The target is a peptidase S9 prolyl oligopeptidase catalytic domain-containing protein from Sphingomonadaceae, possibly just one domain of it: MGQGIADPAKLTIAGWSYGGYAALQAQAIDPALFKAVVAIAPVTDFADRMRRSQYYSNYLIEQQRMGTGTEAEEASPSSHAAQFRAPVLMFHGTADGNVDITQAKIMQGKLEGAGKRSRLVIYDGLAHGLNDSDARADMLQQSADFLLAAGK

The starting design was a 92-residue minibinder: GRVRLRPRMRELTEDEAREAIARALAEADDEIDEAVAEAFRQGLRIWDELVDEDGDPDSAKGLLLIGDRAFIIIERPDGSARYYELTFEVLN

Here is the predicted structure of the unmutated complex.
């Protein structure tokens, strides 16, 4: 269709935590819009996150954001990997106590299983904030290199 | 030959952010060169500094790059949000 050829992907999105969720889910909703997606410590699978959060004080907040049952599955980027078109770069620390690294691993597995371009960079020993200057510099550089490669 | 950029940031209202993003999408092409990649790197650096200042672990924090302009969005759990626009001046 001539309109699809004339509508190039113009938008690159990056997000951290729930912003990472938003970045991934936006790709699922409108896959033709994005050139590249970077998700840092992302929430990706609401069923998994809700199971982990039911013992934490933020459970009601998470329930409002994610819904339950079928709503949670439909709102989860991990349930829509087949719809992705842009390459996805993810970063996650192994000691993240806020968003468990299983969120990124689930997403990586779903994208790989759907034949989509994706990469997960893991920082051993880092928590949700990725508080290490070398890791942060690496993340910035890998993100820029990733975008440049995606433009080719 | 490394591209050097000077970032400039301004805070936007929600309506201003919607308008600025729409305009950026209308004006941008899809070309990604070293200047666009460097704008992304600088935007992520500035966004990382803002994330440290925000302090709320439940805030949703994101960056949009459209052409060589970037938009930072920080949305708190109560639904309130802050929006910033980044533009970049090429230096020699």
């Amino acid at each position: 269709m001539g309109q699809g050829i004339a509508d190039p992907a113009k938008l690159t999105i990056a997000g951290w935590s729930y912003g990472g969720y938003a970045a991934l889910q936006a790709q699922a909703i409108d896959p033709a819009l994005f050139k590249a997606v970077v998700a840092i410590a992302p929430v990706t699978d609401f069923a998994d996150r809700m199971r982990r959060s039911q013992y934490y004080s933020n459970y009601l907040i998470e329930q409002q954001r994610m819904g339950t049952g079928t709503e949670a599955e439909e709102a989860s980027p991990s349930s829509h990997a087949a719809q992705f078109r842009a390459p996805v770069l993810m970063f996650h620390g192994t000691a993240d106590g806020n968003v468990d690294i299983t969120q990124a691993k689930i997403m990586q597995g779903k994208l790989e299983g759907a034949g989509k371009r994706s990469r997960l960079v893991i920082y051993d020993g880092l928590a949700h904030g990725l508080n290490d200057s070398d890791a942060r510099a690496d993340m910035l550089q890998q993100s820029a290199d990733f975008l440049l490669a995606a433009g080719k | 030959g490394r591209v050097r950029l000077r970032p400039r940031m301004r805070e936007l209202t929600e309506d201003e952010a919607r308008e600025a993003i729409a305009r950026a999408l209308a004006e941008a092409d899809d070309e990604i060169d070293e200047a666009v990649a460097e704008a992304f790197r600088q935007g992520l650096r500035i966004w990382d500094e803002l994330v440290d200042e925000d302090g709320d672990p439940d805030s949703a924090k994101g960056l949009l790059l459209i052409g060589d302009r970037a938009f930072i969005i920080i949305e708190r759990p109560d639904g309130s949000a802050r929006y910033y626009e980044l533009t970049f001046e090429v230096l020699n």

Every structure and outcome here came from computation, not from an assay.

The site had two main parts. The binder's second strand lay along a target strand, with binder Lys61, Leu63 and Leu65 making backbone hydrogen bonds to target Trp16, Ala14 and Thr12. Next to this, the binder's second helix covered a largely hydrophobic surface that included target Leu140, Ala144, Leu147 and Leu148, with the target's charged Arg136 at one end.

The first step changed binder Glu34 to Tyr and Leu44 to Val, both in the second helix. Relative to the starting design, the variant was predicted to bind far worse. Glu34 had only grazed target Leu148, while Leu44 had rested against target Leu140. Valine is shorter and less suited to a helix, which may have mattered, but the variant could not be placed reliably on the target and neither substitution could be singled out. Both were dropped.

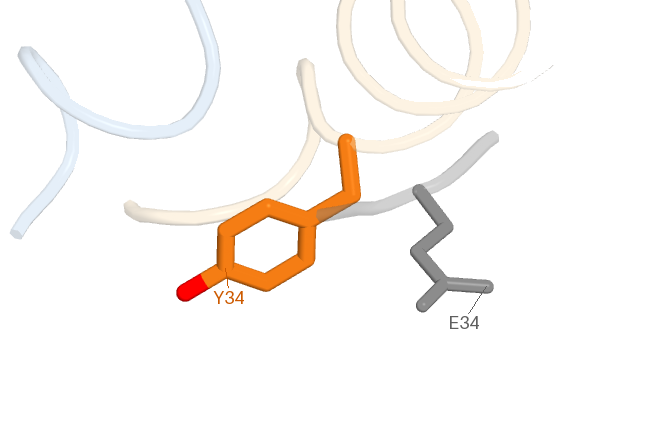
Glu34 to Tyr is overlaid on the earlier pose, with the old side chain gray and the new one orange; target residues, blue in close-ups, are too distant to appear. The close-ups each come from a single predicted structure, whose polar contacts are dashed; the discussion ignores those that don't recur across predictions.

With Leu25 changed to Met in the binder's first helix, recognition of the target was expected to continue about unaltered. The backbone hydrogen bond to target Lys10 survived, while the side chain moved from target Leu11 to Lys10. A backbone bond needs no particular side chain, which may explain the tolerance. Leu25 was kept.

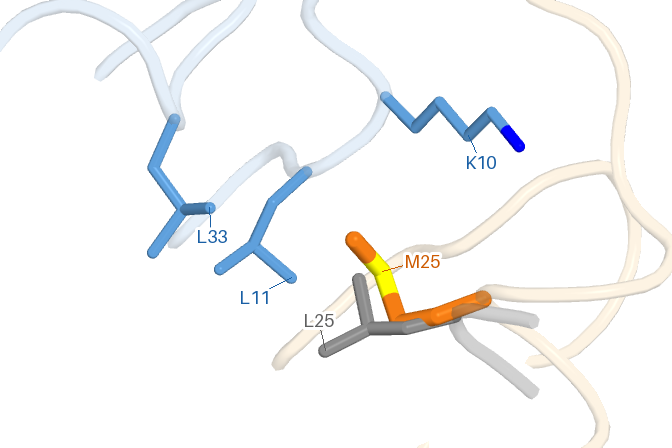
Leu25 to Met is shown with target Lys10, Leu11 and Leu33.

Next came Ile32 to Leu and Leu64 to Tyr, and the binder's modelled grip loosened sharply. Ile32, in a loop, had nestled among target Lys35, Leu147, Leu148 and Gly151, and Leu64, on the second strand, had touched target Ile13. A bulky tyrosine might disturb the strand pairing, but there was no trustworthy new pose to check this against. The pair was discarded.

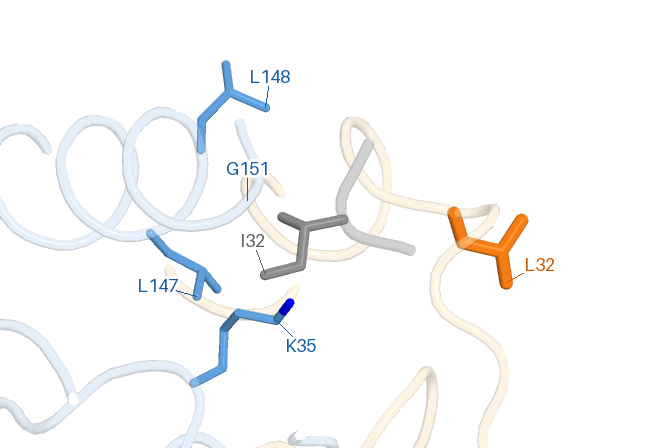
Ile32 to Leu is overlaid on the earlier pose beside target Lys35, Leu147, Leu148 and Gly151.

Evaluating Leu65 to His suggested poorer predicted binding. Histidine kept both the backbone pairing and the packing with target Thr12. Elsewhere, binder Asp30 gained a backbone hydrogen bond to target Lys35, but binder Phe40 lost touch with target Ala14. A polar ring on this strand may have unsettled the hydrophobic packing nearby, and Leu65 stayed.

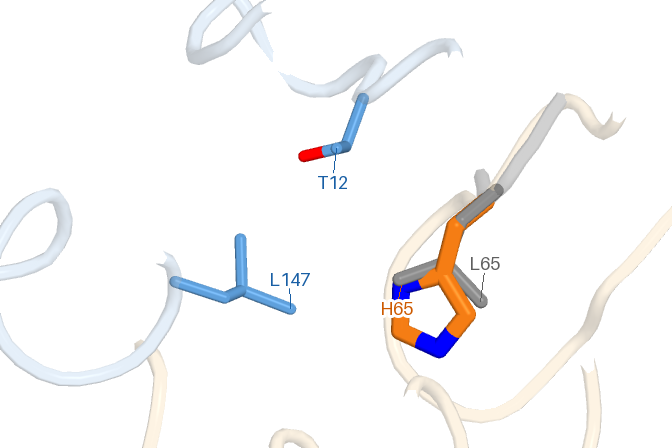
Leu65 to His is shown with target Thr12 and Leu147.

Carrying Arg2 to Pro and Gly62 to Ile, the binder was predicted to bind far better than the starting design. Gly62, on the second strand, had hardly reached target Ala14 and Gly15, whereas isoleucine packed against target Ile13 and Gly19. Binder Asp30 also picked up the backbone bond to target Lys35. Isoleucine adds hydrophobic surface and favors a strand much more than glycine does. That makes it the likelier cause, since position 2 had no lasting target contact before or after, though the two were not tested apart. Both were carried forward in the best design so far.

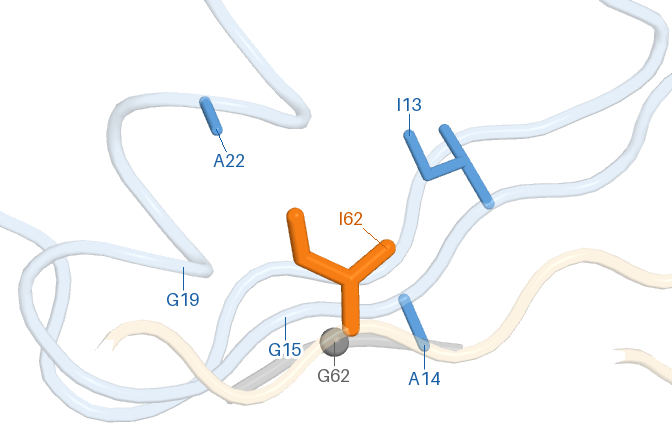
Gly62 to Ile is shown with target Ile13, Ala14, Gly15, Gly19 and Ala22.

Taken on its own, Ile62 to Met appeared neutral for computed binding. Methionine still reached target Gly19 but not Ile13, and binder Leu25 slipped off target Leu11. The position could apparently take another sizeable hydrophobic side chain without reproducing every contact. Ile62 was retained.

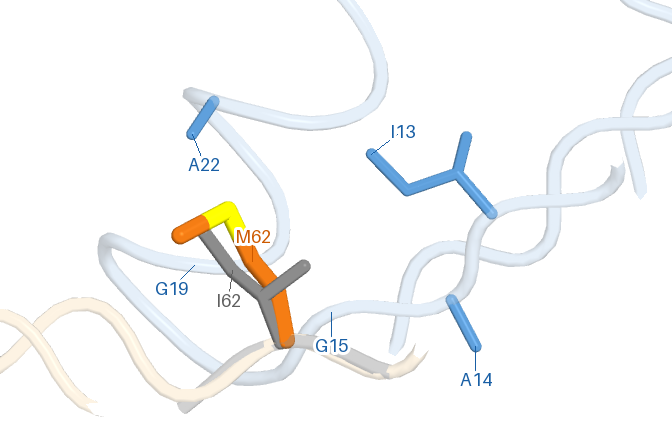
Ile62 to Met is shown with target Ile13, Ala14, Gly15, Gly19 and Ala22.

Relative to the best design so far, Leu44 to Ser was predicted to bind far worse. Leucine had leaned on target Leu140, which the small, polar serine scarcely reached. Other contacts shifted too: binder Ile32 lost target Lys35 and Gly151, and binder Phe40 lost target Thr12. New ones, including a salt bridge from binder Arg41 to target Asp145, did not compensate. Leucine's hydrophobic bulk probably helped seat the whole helix, and it was kept.

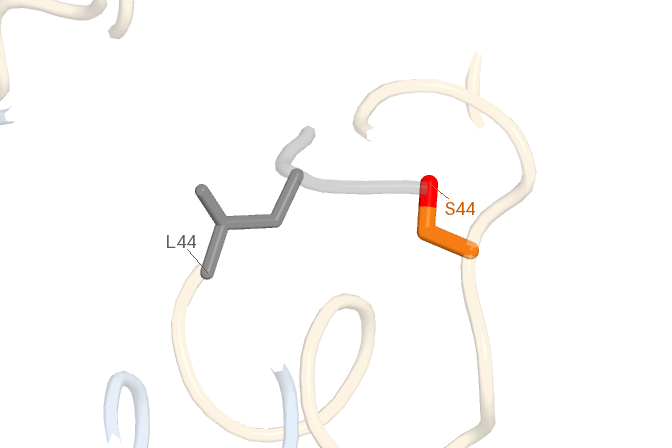
Leu44 to Ser is shown with the old binder overlaid on the new pose and no target residue near enough to draw.

When Ile32 to Leu was combined with Ile62 to Val, recognition was expected to deteriorate. Leu32 held most of the loop's contacts but lost target Leu148, and the shorter Val62 touched target Gly19 without reaching Ile13. Both substitutions were conservative, yet together they seemed to thin the packing. Losing target Ile13 was unlikely to be the whole explanation, since methionine had done so harmlessly. Neither was adopted.

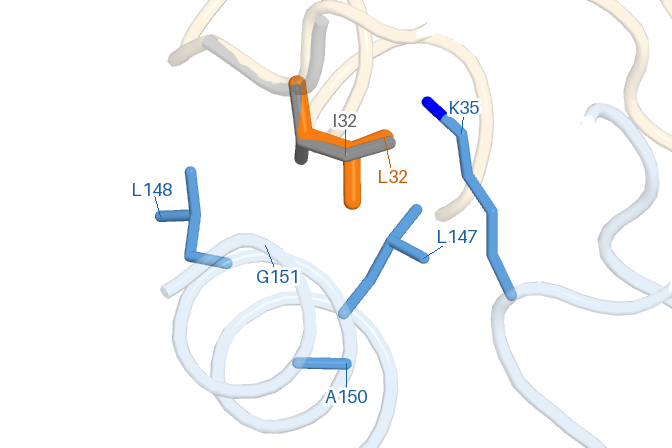
Ile32 to Leu is shown with target Lys35, Leu147, Leu148, Ala150 and Gly151.

The predicted grip of the variant with Ile32 to Thr and Arg41 to Lys loosened greatly. Threonine is branched like isoleucine but smaller and polar, and it made no stable contact with the target. On the second helix, Lys41 preserved arginine's packing against target Leu140 and Ala144 and added a hydrogen bond to target Gln141. This pointed toward the loss of a hydrophobic residue at 32, without isolating it. The pair was set aside.

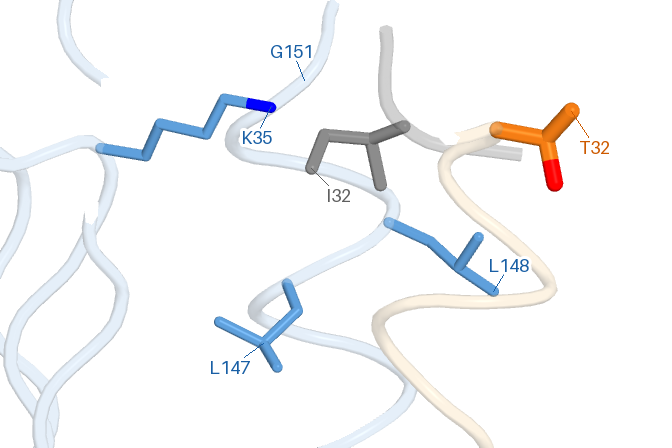
Ile32 to Thr is shown with target Lys35, Leu147, Leu148 and Gly151.

Modelling Ile62 to Leu with Leu63 to Tyr suggested much poorer binding. Leu62 still met target Ile13 and Gly19 and added Ala22, while Tyr63 kept the backbone bond to target Ala14. Binder Leu65 stopped packing against target Thr12, but the contacts did not account well for so large a drop. Neither substitution was kept.

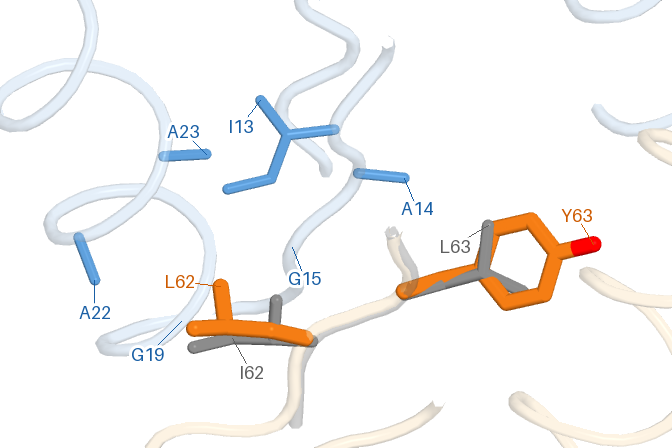
Ile62 to Leu and Leu63 to Tyr are shown with target Ile13, Ala14, Gly15, Gly19, Ala22 and Ala23.

Carrying Asp48 to Glu and Asp58 to Glu, the binder was expected to bind much like the best design so far. On the second helix, Glu48 maintained the salt bridge to target Arg136 and shifted its packing to target Met139. In the following loop, the longer Glu58 reached target Tyr18 and formed a salt bridge with target Arg65, but also approached the target's negative Glu62. Attraction and repulsion may have cancelled. Both aspartates stayed.

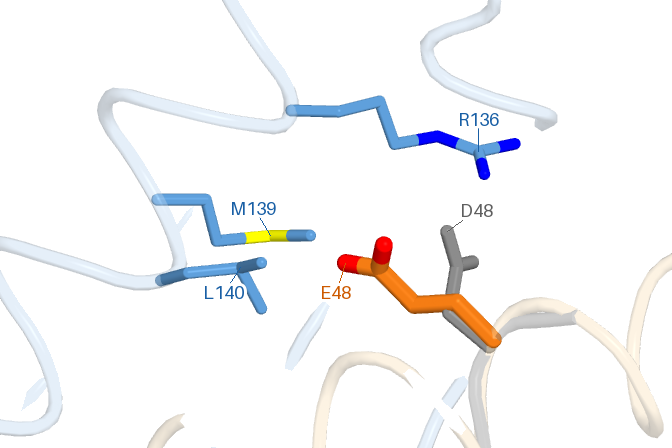
Asp48 to Glu is shown with target Arg136, Met139 and Leu140.

Taken together, Arg45 to Leu and Leu65 to Trp appeared to disfavor predicted binding strongly. Leu45, on the second helix, only brushed target Leu140, where arginine had packed. Trp65 preserved the contacts with target Thr12, but binder Phe40 lost target Ala14 and Val38. This echoed the histidine result and hinted that rings at 65 crowd Phe40, although position 45 may have shared the blame. Both were rejected.

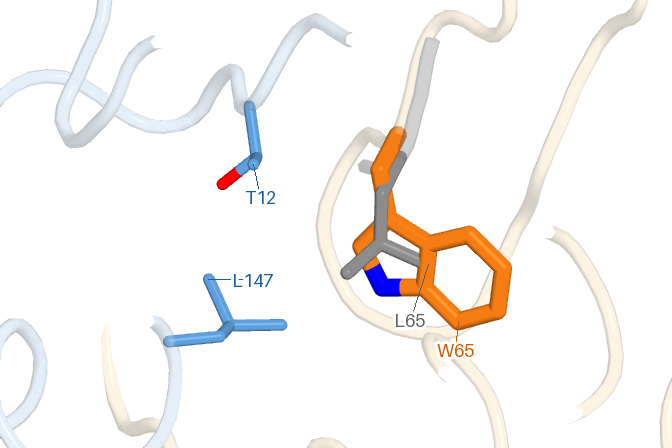
Leu65 to Trp is shown with target Thr12 and Leu147.

Relative to the best design so far, Asp48 to Ser was predicted to bind better. Serine gave up the salt bridge to target Arg136 and only skimmed that residue and target Trp16. The gains came nearby: binder Trp47 added target Ala14, binder Val51 settled on target Trp16, and binder Asp52 regained a salt bridge to target Arg136 seen in the starting design. A small, neutral residue may have let the helix sit closer and eased crowding among negative charges. The Val51 and Asp52 contacts had also appeared in the glutamate variant without benefit, so they were at most part of the reason. Ser48 joined the best design so far.

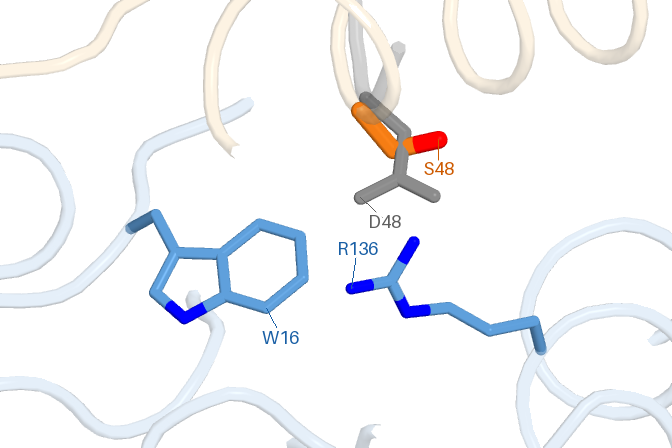
Asp48 to Ser is shown with target Trp16 and Arg136.

With Asp52 to Asn and Leu64 to Tyr, recognition was expected to deteriorate severely. Uncharged Asn52 lost the salt bridge to target Arg136, and Tyr64 held no steady contact where leucine had packed against target Leu11 and Ile13. Binder Pro57 also lost a backbone hydrogen bond to target Ser17. Removing the charge or disrupting the strand's hydrophobic packing could each have been costly, and neither substitution went forward.

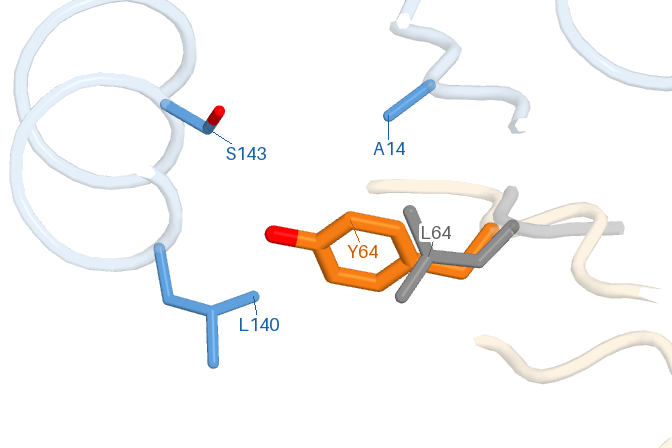
Leu64 to Tyr is shown near target Ala14, Leu140 and Ser143, with the old binder overlaid on the new pose.

The modelled grip of the variant with Asp33 to Tyr and Ile62 to Val loosened drastically. Asp33, in a loop, had made only glancing contact with target Leu148, while Ile62 had packed against target Ile13 and Gly19. No dependable pose emerged to explain the result. Valine at 62 had again accompanied a loss, but again with a partner, so its own effect remained uncertain. The pair was dropped.

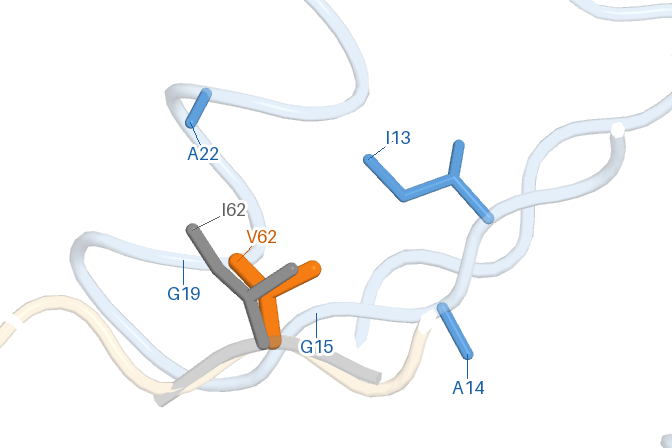
Ile62 to Val is shown with target Ile13, Ala14, Gly15, Gly19 and Ala22.

Evaluating Leu25 to Ile with Ala28 to Ser suggested essentially unchanged predicted binding. Both positions kept their backbone hydrogen bonds to target Lys10, and Ile25 still lay against target Leu11. Some distant contacts lapsed, including that of binder Ile62 with target Gly19, at no evident cost. This edge of the interface again seemed tolerant of modest changes. Leu25 and Ala28 remained.

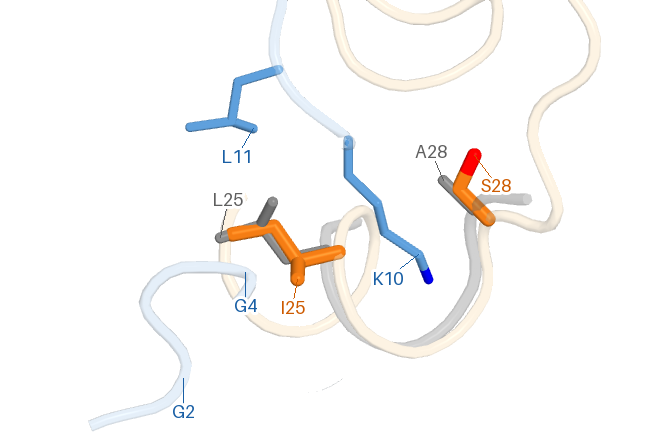
Leu25 to Ile and Ala28 to Ser are shown with target Gly2, Gly4, Lys10 and Leu11.

Carrying Ile32 to Trp and Phe40 to Leu, the binder was predicted to bind about as well as the best design so far. Trp32 retained only target Leu148 from the loop's old contacts. Phe40 had stretched across target Thr12, Ala14, Val38, Ser143 and Leu147, whereas Leu40 stayed on the target helix at Ala144, Leu147 and Leu148. Binder Leu44 gained target Ser143 and Ala144, while binder Asp30 lost target Pro8 and Lys35. One hydrophobic arrangement seemed to stand in for another, and the pair was not adopted.

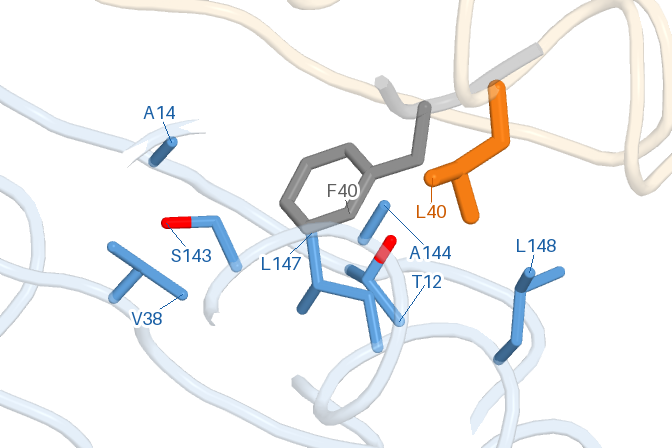
Phe40 to Leu is shown with target Thr12, Ala14, Val38, Ser143, Ala144, Leu147 and Leu148.

The best design overall carried Arg2 to Pro, Asp48 to Ser and Gly62 to Ile. Its interface was modelled with confidence, and it was predicted to bind far better than the start.

Its sequence was: GPVRLRPRMRELTEDEAREAIARALAEADDEIDEAVAEAFRQGLRIWSELVDEDGDPDSAKILLLIGDRAFIIIERPDGSARYYELTFEVLN

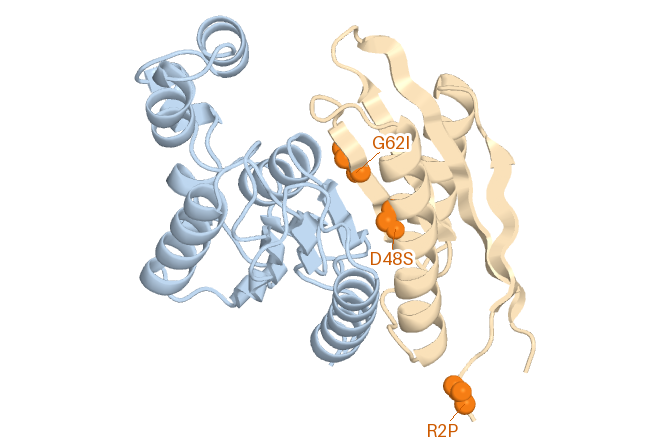
The final complex is shown with the target pale blue, the binder pale orange and the side chains that differ from the start as orange spheres.

For this target, the predictions favored a binder strand paired with the target backbone from Thr12 to Trp16 and carrying hydrophobic, non-aromatic side chains. That meant isoleucine or methionine at binder position 62 and leucines at 63 to 65. Every variant with a ring at 63, 64 or 65 fared worse, though only His65 was tested alone. Valine and leucine at 62 appeared only in losing pairs.

Against the target helix, the predictions favored leucine at binder position 44 and hydrophobic residues at 32 and 40, where isoleucine with phenylalanine did about as well as tryptophan with leucine. They argued against a small polar residue at 44 and, less directly, at 32. Near target Arg136, they preferred a small, neutral serine at binder position 48, with Asp52 left in place to supply the salt bridge. Binder positions 25 and 28, which held target Lys10 through backbone bonds, left room for conservative changes.